Editing a nanobody against 3-oxoacyl-ACP reductase

The target was 3-oxoacyl-ACP reductase from Alteromonadales.

Target sequence: MFKEKVVIVSGCSKGIGLEICQQYLAEGAKVYGIARSSVPEELQSNPNFTWLQGSISDSRFVLDSIATIKARDERIDILVNNAGINHDSLIQLMALEDWQKVLTTNLKGTFNLCQQVLPIFKAQQFGRIINMVSKSGVVGREGQINYATSKGAIIGMTRTIAREYGKDNILCNAVAPGLIETQMVDSAEQSIVAPIIDCTSVRRMGQCSEVARTVLHLTSDAPNYQNGEVIHLDGGFLI

Starting nanobody, numbered sequentially along the chain: EVQLVESGGGVVQPGGSLRLSCVASRIPIESRTMAWYRQTPGNQRDWLATIGRSGEQEYADSVKGRFTVSRDNAKNTVYLQMNSLRPEDTALYYCRDVIYDYWGQGTLVTVSS

Co-folded model of the target and the binder:
Amino acid sequence: MFKEKVVIVSGCSKGIGLEICQQYLAEGAKVYGIARSSVPEELQSNPNFTWLQGSISDSRFVLDSIATIKARDERIDILVNNAGINHDSLIQLMALEDWQKVLTTNLKGTFNLCQQVLPIFKAQQFGRIINMVSKSGVVGREGQINYATSKGAIIGMTRTIAREYGKDNILCNAVAPGLIETQMVDSAEQSIVAPIIDCTSVRRMGQCSEVARTVLHLTSDAPNYQNGEVIHLDGGFLI
Amino acid sequence: EVQLVESGGGVVQPGGSLRLSCVASRIPIESRTMAWYRQTPGNQRDWLATIGRSGEQEYADSVKGRFTVSRDNAKNTVYLQMNSLRPEDTALYYCRDVIYDYWGQGTLVTVSS
Repeated sequence: MFKEKVVIVSGCSKGIGLEICQQYLAEGAKVYGIARSSVPEELQSNPNFTWLQGSISDSRFVLDSIATIKARDERIDILVNNAGINHDSLIQLMALEDWQKVLTTNLKGTFNLCQQVLPIFKAQQFGRIINMVSKSGVVGREGQINYATSKGAIIGMTRTIAREYGKDNILCNAVAPGLIETQMVDSAEQSIVAPIIDCTSVRRMGQCSEVARTVLHLTSDAPNYQNGEVIHLDGGFLI
Repeated sequence: EVQLVESGGGVVQPGGSLRLSCVASRIPIESRTMAWYRQTPGNQRDWLATIGRSGEQEYADSVKGRFTVSRDNAKNTVYLQMNSLRPEDTALYYCRDVIYDYWGQGTLVTVSS
């Protein structure tokens, strides 16, 4: 499905990003994963996987990384912006430093990668961008003013890129996952997640593999009429 | 117009060393990501090494440990130091301004006994 495709995935070390990398690799893609400090051995042992160690908020690192990929492979086909951080607090308690860190990583980092791949995509007349957002970026969430702001702004970026580059066969969409199981839920966490599960029509958490499957679908060569869209993967939350 | 001119190629015995130079005109190399490639007859160009704007260096597995890329901003020149040369390193060597796709004409390296 993705043979000879060159894919960049940010935030590749665990959870949704790790699963996305694994599914692209299983489909024959070359995958460049960005993570600051560690990458699981199962990725590093794959000859089609390359770790780019650094922060997406560092514009020089991003520029050099993209140039290196272009030098090695002569193309980039798919960008998955999955890296992100949160540091939750009520607005009256939130340190300015925590506000800035979240926006710098999530929003500036997404911008940095998009800025560098788009000229390459345009020259190729092919590109696929997936921006991982969240429900809180669409509807808001108490204690997440920095995170929700960053994800809401990325939705605006998604629509703008889609509008500007659609004629060049460049599609840009956002995926907003709901509650996704990334590790085992213990009994203390169960009291937090059970009410959320009860608000889903499917009555369960989603799996990383379900999110990754959607990302792969949206980035395939197949004709696709979705552009500038926010795709909700939330199990029918509060419908 | 931007020109990249490679030099320093020649004939060398196996195990020998050469240093290639790439002199740039009309661009400051300190602001560019520069790379070295080689090409044998009938094949596509193979990437060898990249030096980024921040000085970060990347190498292909086939040359890692034997080749070193560097630059001298005052001379607007990028270098490829090639050590422990082997007959399979025989090729035409090119430098490139990666983002803007400027290429030099190449310099020939022949490794033979």

All structures and outcomes described here were predicted by computation, and none was verified by measurement.

In round 1, A35L was predicted to be strongly unfavorable for binding. The binder's A35, in CDR1, had only grazed the target's A71, and with leucine there the nanobody could not be placed reliably. The space probably had room for a methyl group and little more. The starting design remained the running best.

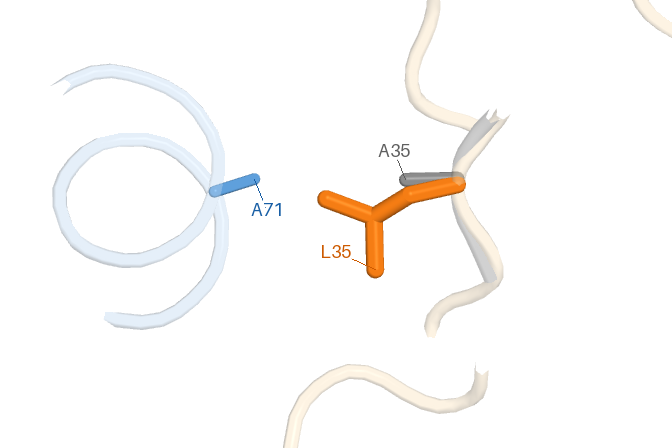
A35L laid onto the earlier pose near target A71, with the old side chain in gray, the new one in orange and the target in blue. Dashes in these pictures mark polar contacts in a single prediction; the text follows the consensus of the predictions, so the two can differ.

Round 2 tried G52K/S54H in CDR2, and with these edits the complex was expected to be far less stable. G52 had brushed the target's D64, and S54 had hydrogen-bonded to it. Lysine might seem a natural partner for aspartate, but the variant had no dependable pose. Crowding was a plausible cause, though neither edit could be blamed alone. Both were dropped.

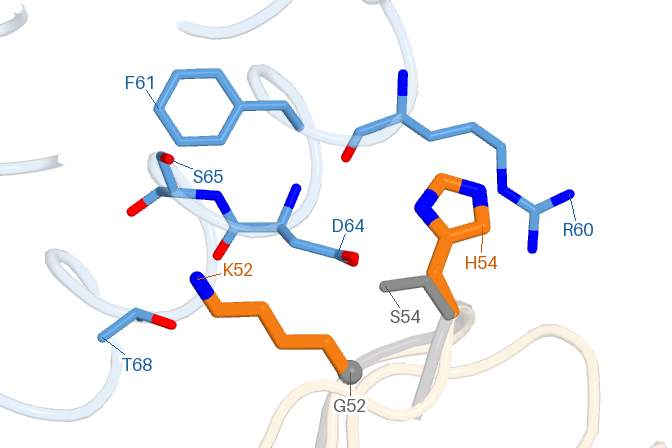
G52K/S54H laid onto the earlier pose, with target R60, F61, D64, S65 and T68.

Round 3 examined E58T, and the result was a predicted gain in binding over the running best. Both side chains at this CDR2 position rested against the target's T68. Elsewhere, S54 added a backbone hydrogen bond to target D64, while V98 lost touch with target A67. A short, neutral side chain may have suited the spot better than a long acid, though the contacts gave no clear reason. E58T was carried forward.

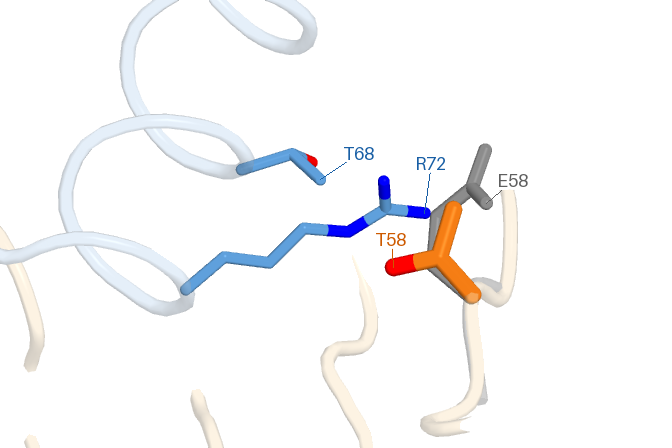
E58T beside target T68 and R72.

In round 4, R53T in CDR2 was computed to be favorable for binding. The arginine had leaned on the target's L63 and made a backbone hydrogen bond to its D64. Threonine gave up L63 but kept that bond, packed against D64 and added hydrogen bonds to target R60 and D64. The binder's T33 also gained a hydrogen bond to D64, and V98 regained target A67. A compact hydroxyl, able to donate and accept hydrogen bonds, likely suited this pair of opposite charges. R53T joined the running best.

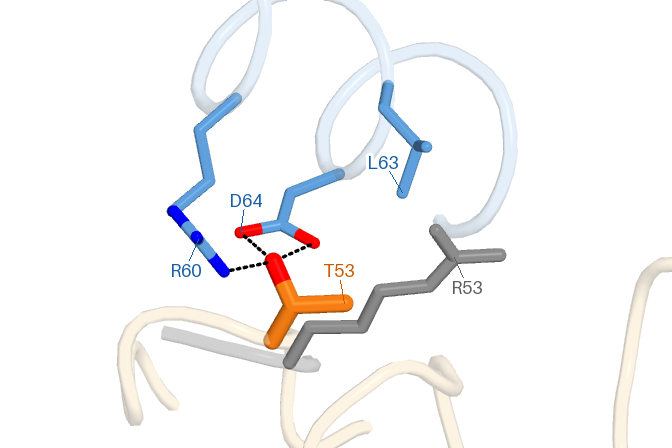
R53T with target R60, L63 and D64.

With T53R/S54W in round 5, the modelled complex became less stable. Restoring arginine traded the threonine's side-chain hydrogen bonds for the old contact with target L63. Tryptophan lay against target R60 and D64 and kept the backbone bond to D64, but lost the serine's side-chain bond. Binder T33, V98 and I99 also shed contacts. Undoing the previous gain could have explained the loss, so the tryptophan's own effect remained unclear. Neither edit was kept.

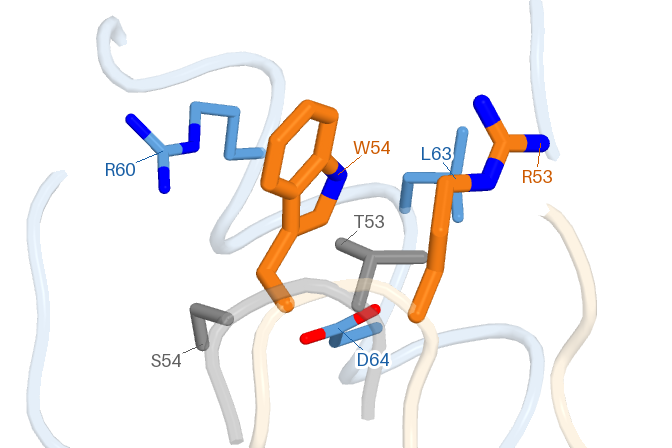
T53R/S54W with target R60, L63 and D64.

Round 6 tested S31D in CDR1, and predicted binding came out about level with the running best. The serine had made no lasting contact, whereas aspartate formed a salt bridge with the target's R60. Meanwhile, S54 lost its side-chain hydrogen bond to target D64. The two changes may have cancelled, and salt bridges exposed to water often add little. S31 stayed.

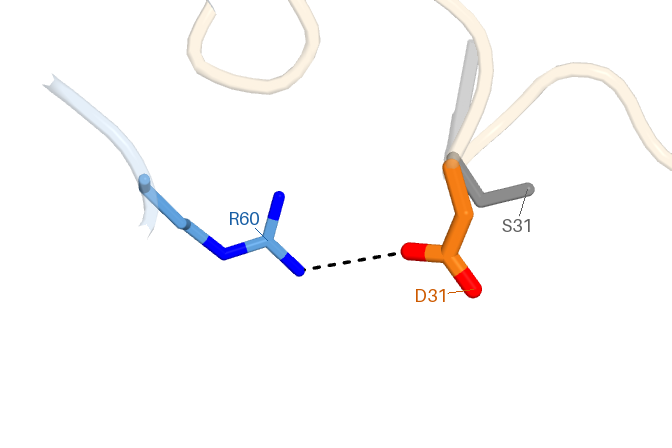
S31D beside target R60.

In round 7, V98L in CDR3 was predicted to be highly unfavorable for binding. Valine had nestled against the target's A67, K70 and A71, with a backbone hydrogen bond to K70. Leucine is only one carbon larger, yet it left no convincing bound arrangement. This patch of helix apparently needed the shorter, beta-branched shape, and valine was retained.

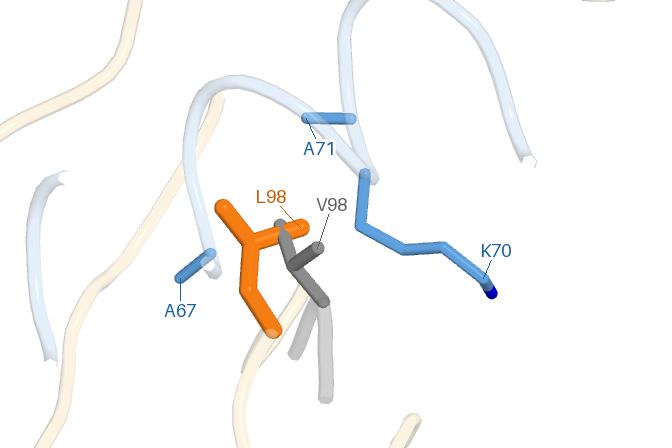
V98L with target A67, K70 and A71.

Once the binder acquired T50R in round 8, the complex was expected to be much less stable. T50, in CDR2, had lightly touched the target's T68 and A71, and the arginine variant could not be positioned with confidence. A long, charged side chain probably had nowhere to go so close to the helix. The edit was discarded.

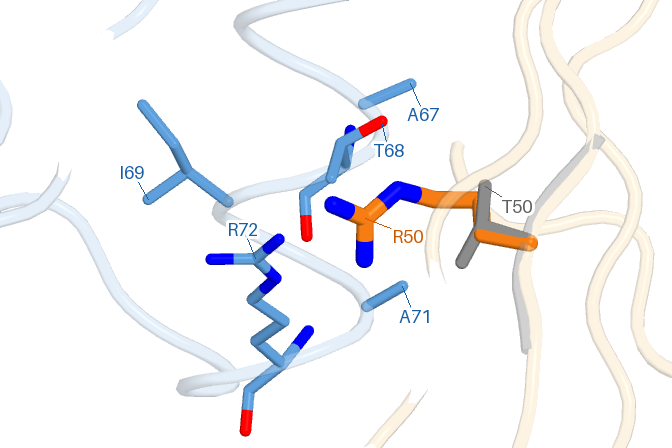
T50R laid onto the earlier pose, with target A67, T68, I69, A71 and R72.

Round 9 examined T33Y in CDR1 and returned a loss in predicted binding. Threonine had hydrogen-bonded to the target's D64 and packed against its A67. Tyrosine spread across target D64, A67 and T68 and hydrogen-bonded to T68 instead. However, binder S54 lost its hydrogen bonds to D64, and binder T58 came away from T68. The ring seemed to win its contacts at the expense of CDR2, and T33 stayed.

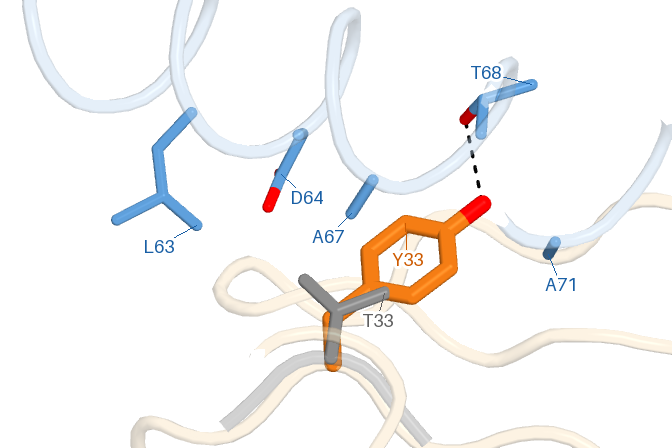
T33Y with target L63, D64, A67, T68 and A71.

In round 10, T50P was computed to be strongly unfavorable for binding. Proline sat against the target's A71, which threonine had only skimmed, while T58 lost its contact with target T68. These small shifts did not explain so large a drop. Proline lacks a backbone NH and may have disturbed the strand supporting CDR2. The running best was unchanged.

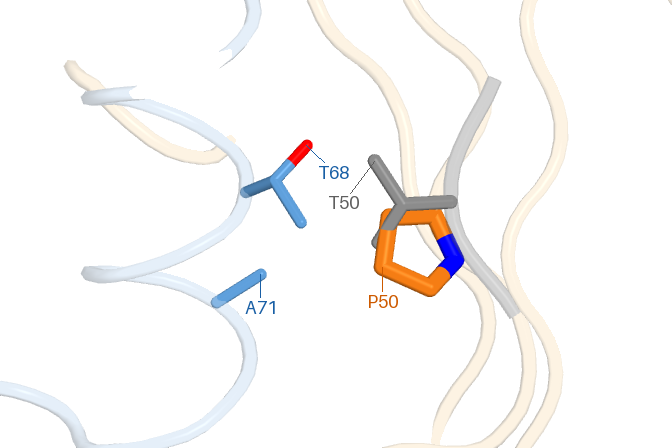
T50P beside target T68 and A71.

With I29V/G52T in round 11, the complex was predicted to be more stable. Position 29, in CDR1, made no persistent target contact before or after. In CDR2, T52 packed against the target's D64, which glycine had hardly reached. I99 picked up target L63, although S54 lost its side-chain bond to D64 and T58 left target T68. A snugger fit around D64 was a plausible explanation, but the effects of the two edits were not separated. Both were carried forward.

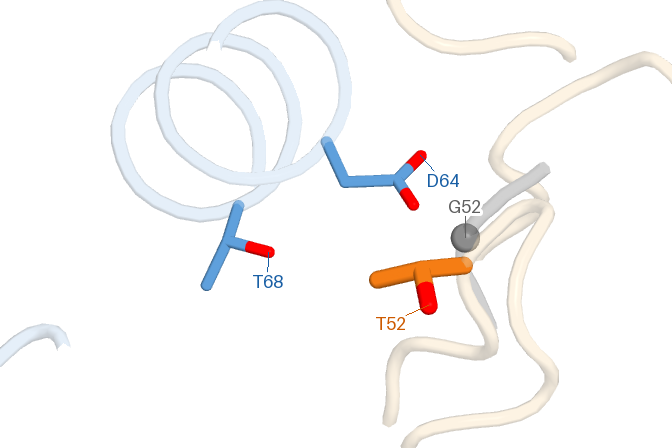
G52T with target D64 and T68.

Round 12 tested A35I/T50A, and the result was a large loss in predicted binding. I35 only grazed the target's A71, as alanine had, and A50 gave up the threonine's light contacts. In the binder's framework, Y37 lost its hydrogen bond to the backbone of A71, and W47 came off target A71 and R72. New contacts, including I99 with target I120 and Y100 with target P119, suggested that the nanobody had shifted. Neither edit could be singled out, and both were dropped.

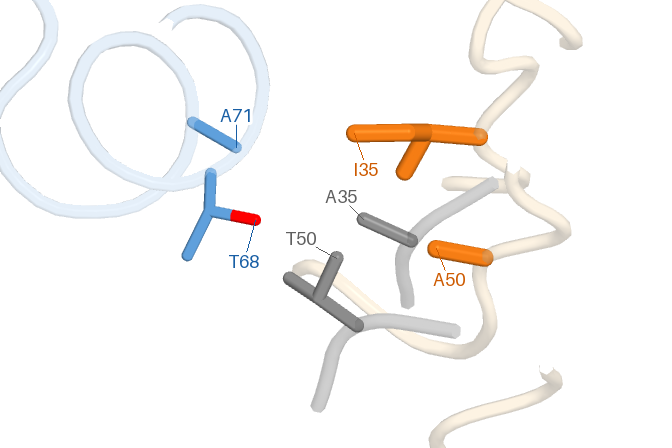
A35I/T50A with target T68 and A71.

In round 13, D101P in CDR3 was modelled as highly unfavorable for binding. Aspartate had formed a salt bridge with the target's K70, whereas proline made no stable contact. I99 also lost its backbone hydrogen bond to K70 and its contact with target L63, though S54 recovered its side-chain bond to target D64. Removing the charge and constraining the loop may both have contributed. D101 stayed.

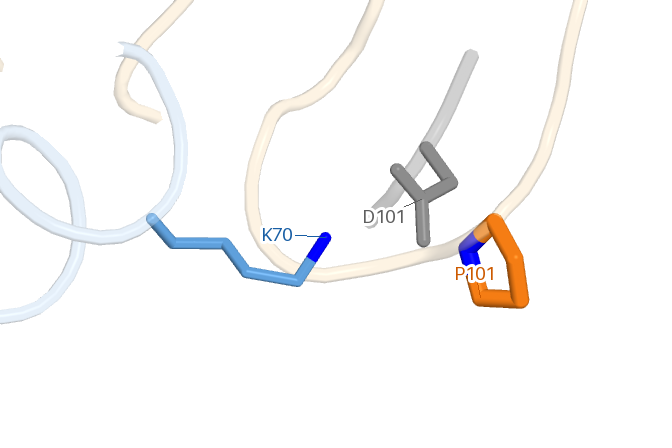
D101P beside target K70.

With R96G in round 14, the complex was expected to be far less stable. This CDR3 arginine had sat near the like charge of the target's K70, but it had also formed a salt bridge with target E74. Glycine made no lasting contact, and binder Y37, S54 and V98 lost hydrogen bonds. I99 and Y100 now met target P119, and I99 also reached target Q116. The arginine likely helped hold the whole binder in register, and it was retained.

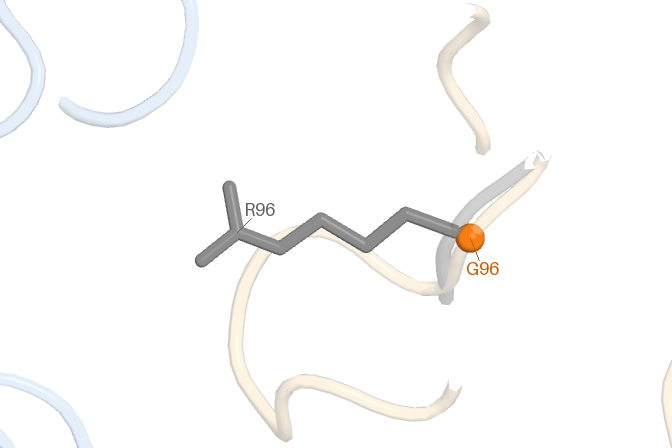
R96G, with the earlier binder laid onto the new pose and no target residue close enough to be drawn.

The best design overall carried I29V/G52T/R53T/E58T. It was predicted to bind far better than the starting nanobody, with a confidently modelled interface.

Final sequence: EVQLVESGGGVVQPGGSLRLSCVASRIPVESRTMAWYRQTPGNQRDWLATITTSGEQTYADSVKGRFTVSRDNAKNTVYLQMNSLRPEDTALYYCRDVIYDYWGQGTLVTVSS

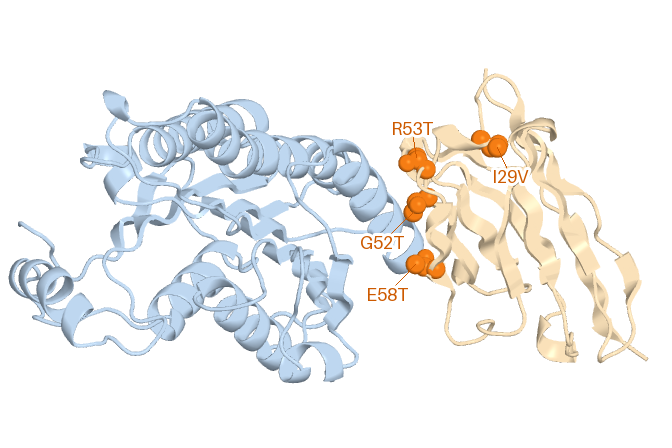
The final complex, with the target in pale blue, the binder in pale orange and the side chains of I29V/G52T/R53T/E58T as orange spheres.

Against this target, the predictions favored a binder that fitted closely along the helix from R60 to R72. Around target D64, they preferred compact hydroxyl-bearing residues, namely the binder's T33, T52, T53 and S54, with T53 also reaching target R60. Threonine also beat glutamate at binder position 58. Further along, the binder's V98 and I99 supplied hydrophobic packing and backbone hydrogen bonds to target K70, while the framework aromatics Y37 and W47, never edited, met the helix near target A71. Charge was favored at binder D101 and R96, opposite target K70 and E74 respectively, whereas an extra salt bridge to target R60 brought no clear gain.

The predictions argued against added bulk at binder positions 33, 35 and 98, large residues at 52 and 54 together, replacing T50, and giving up either CDR3 salt bridge. Even residues that scarcely touched the target, such as the binder's A35 and T50, were better left alone in every variant tried.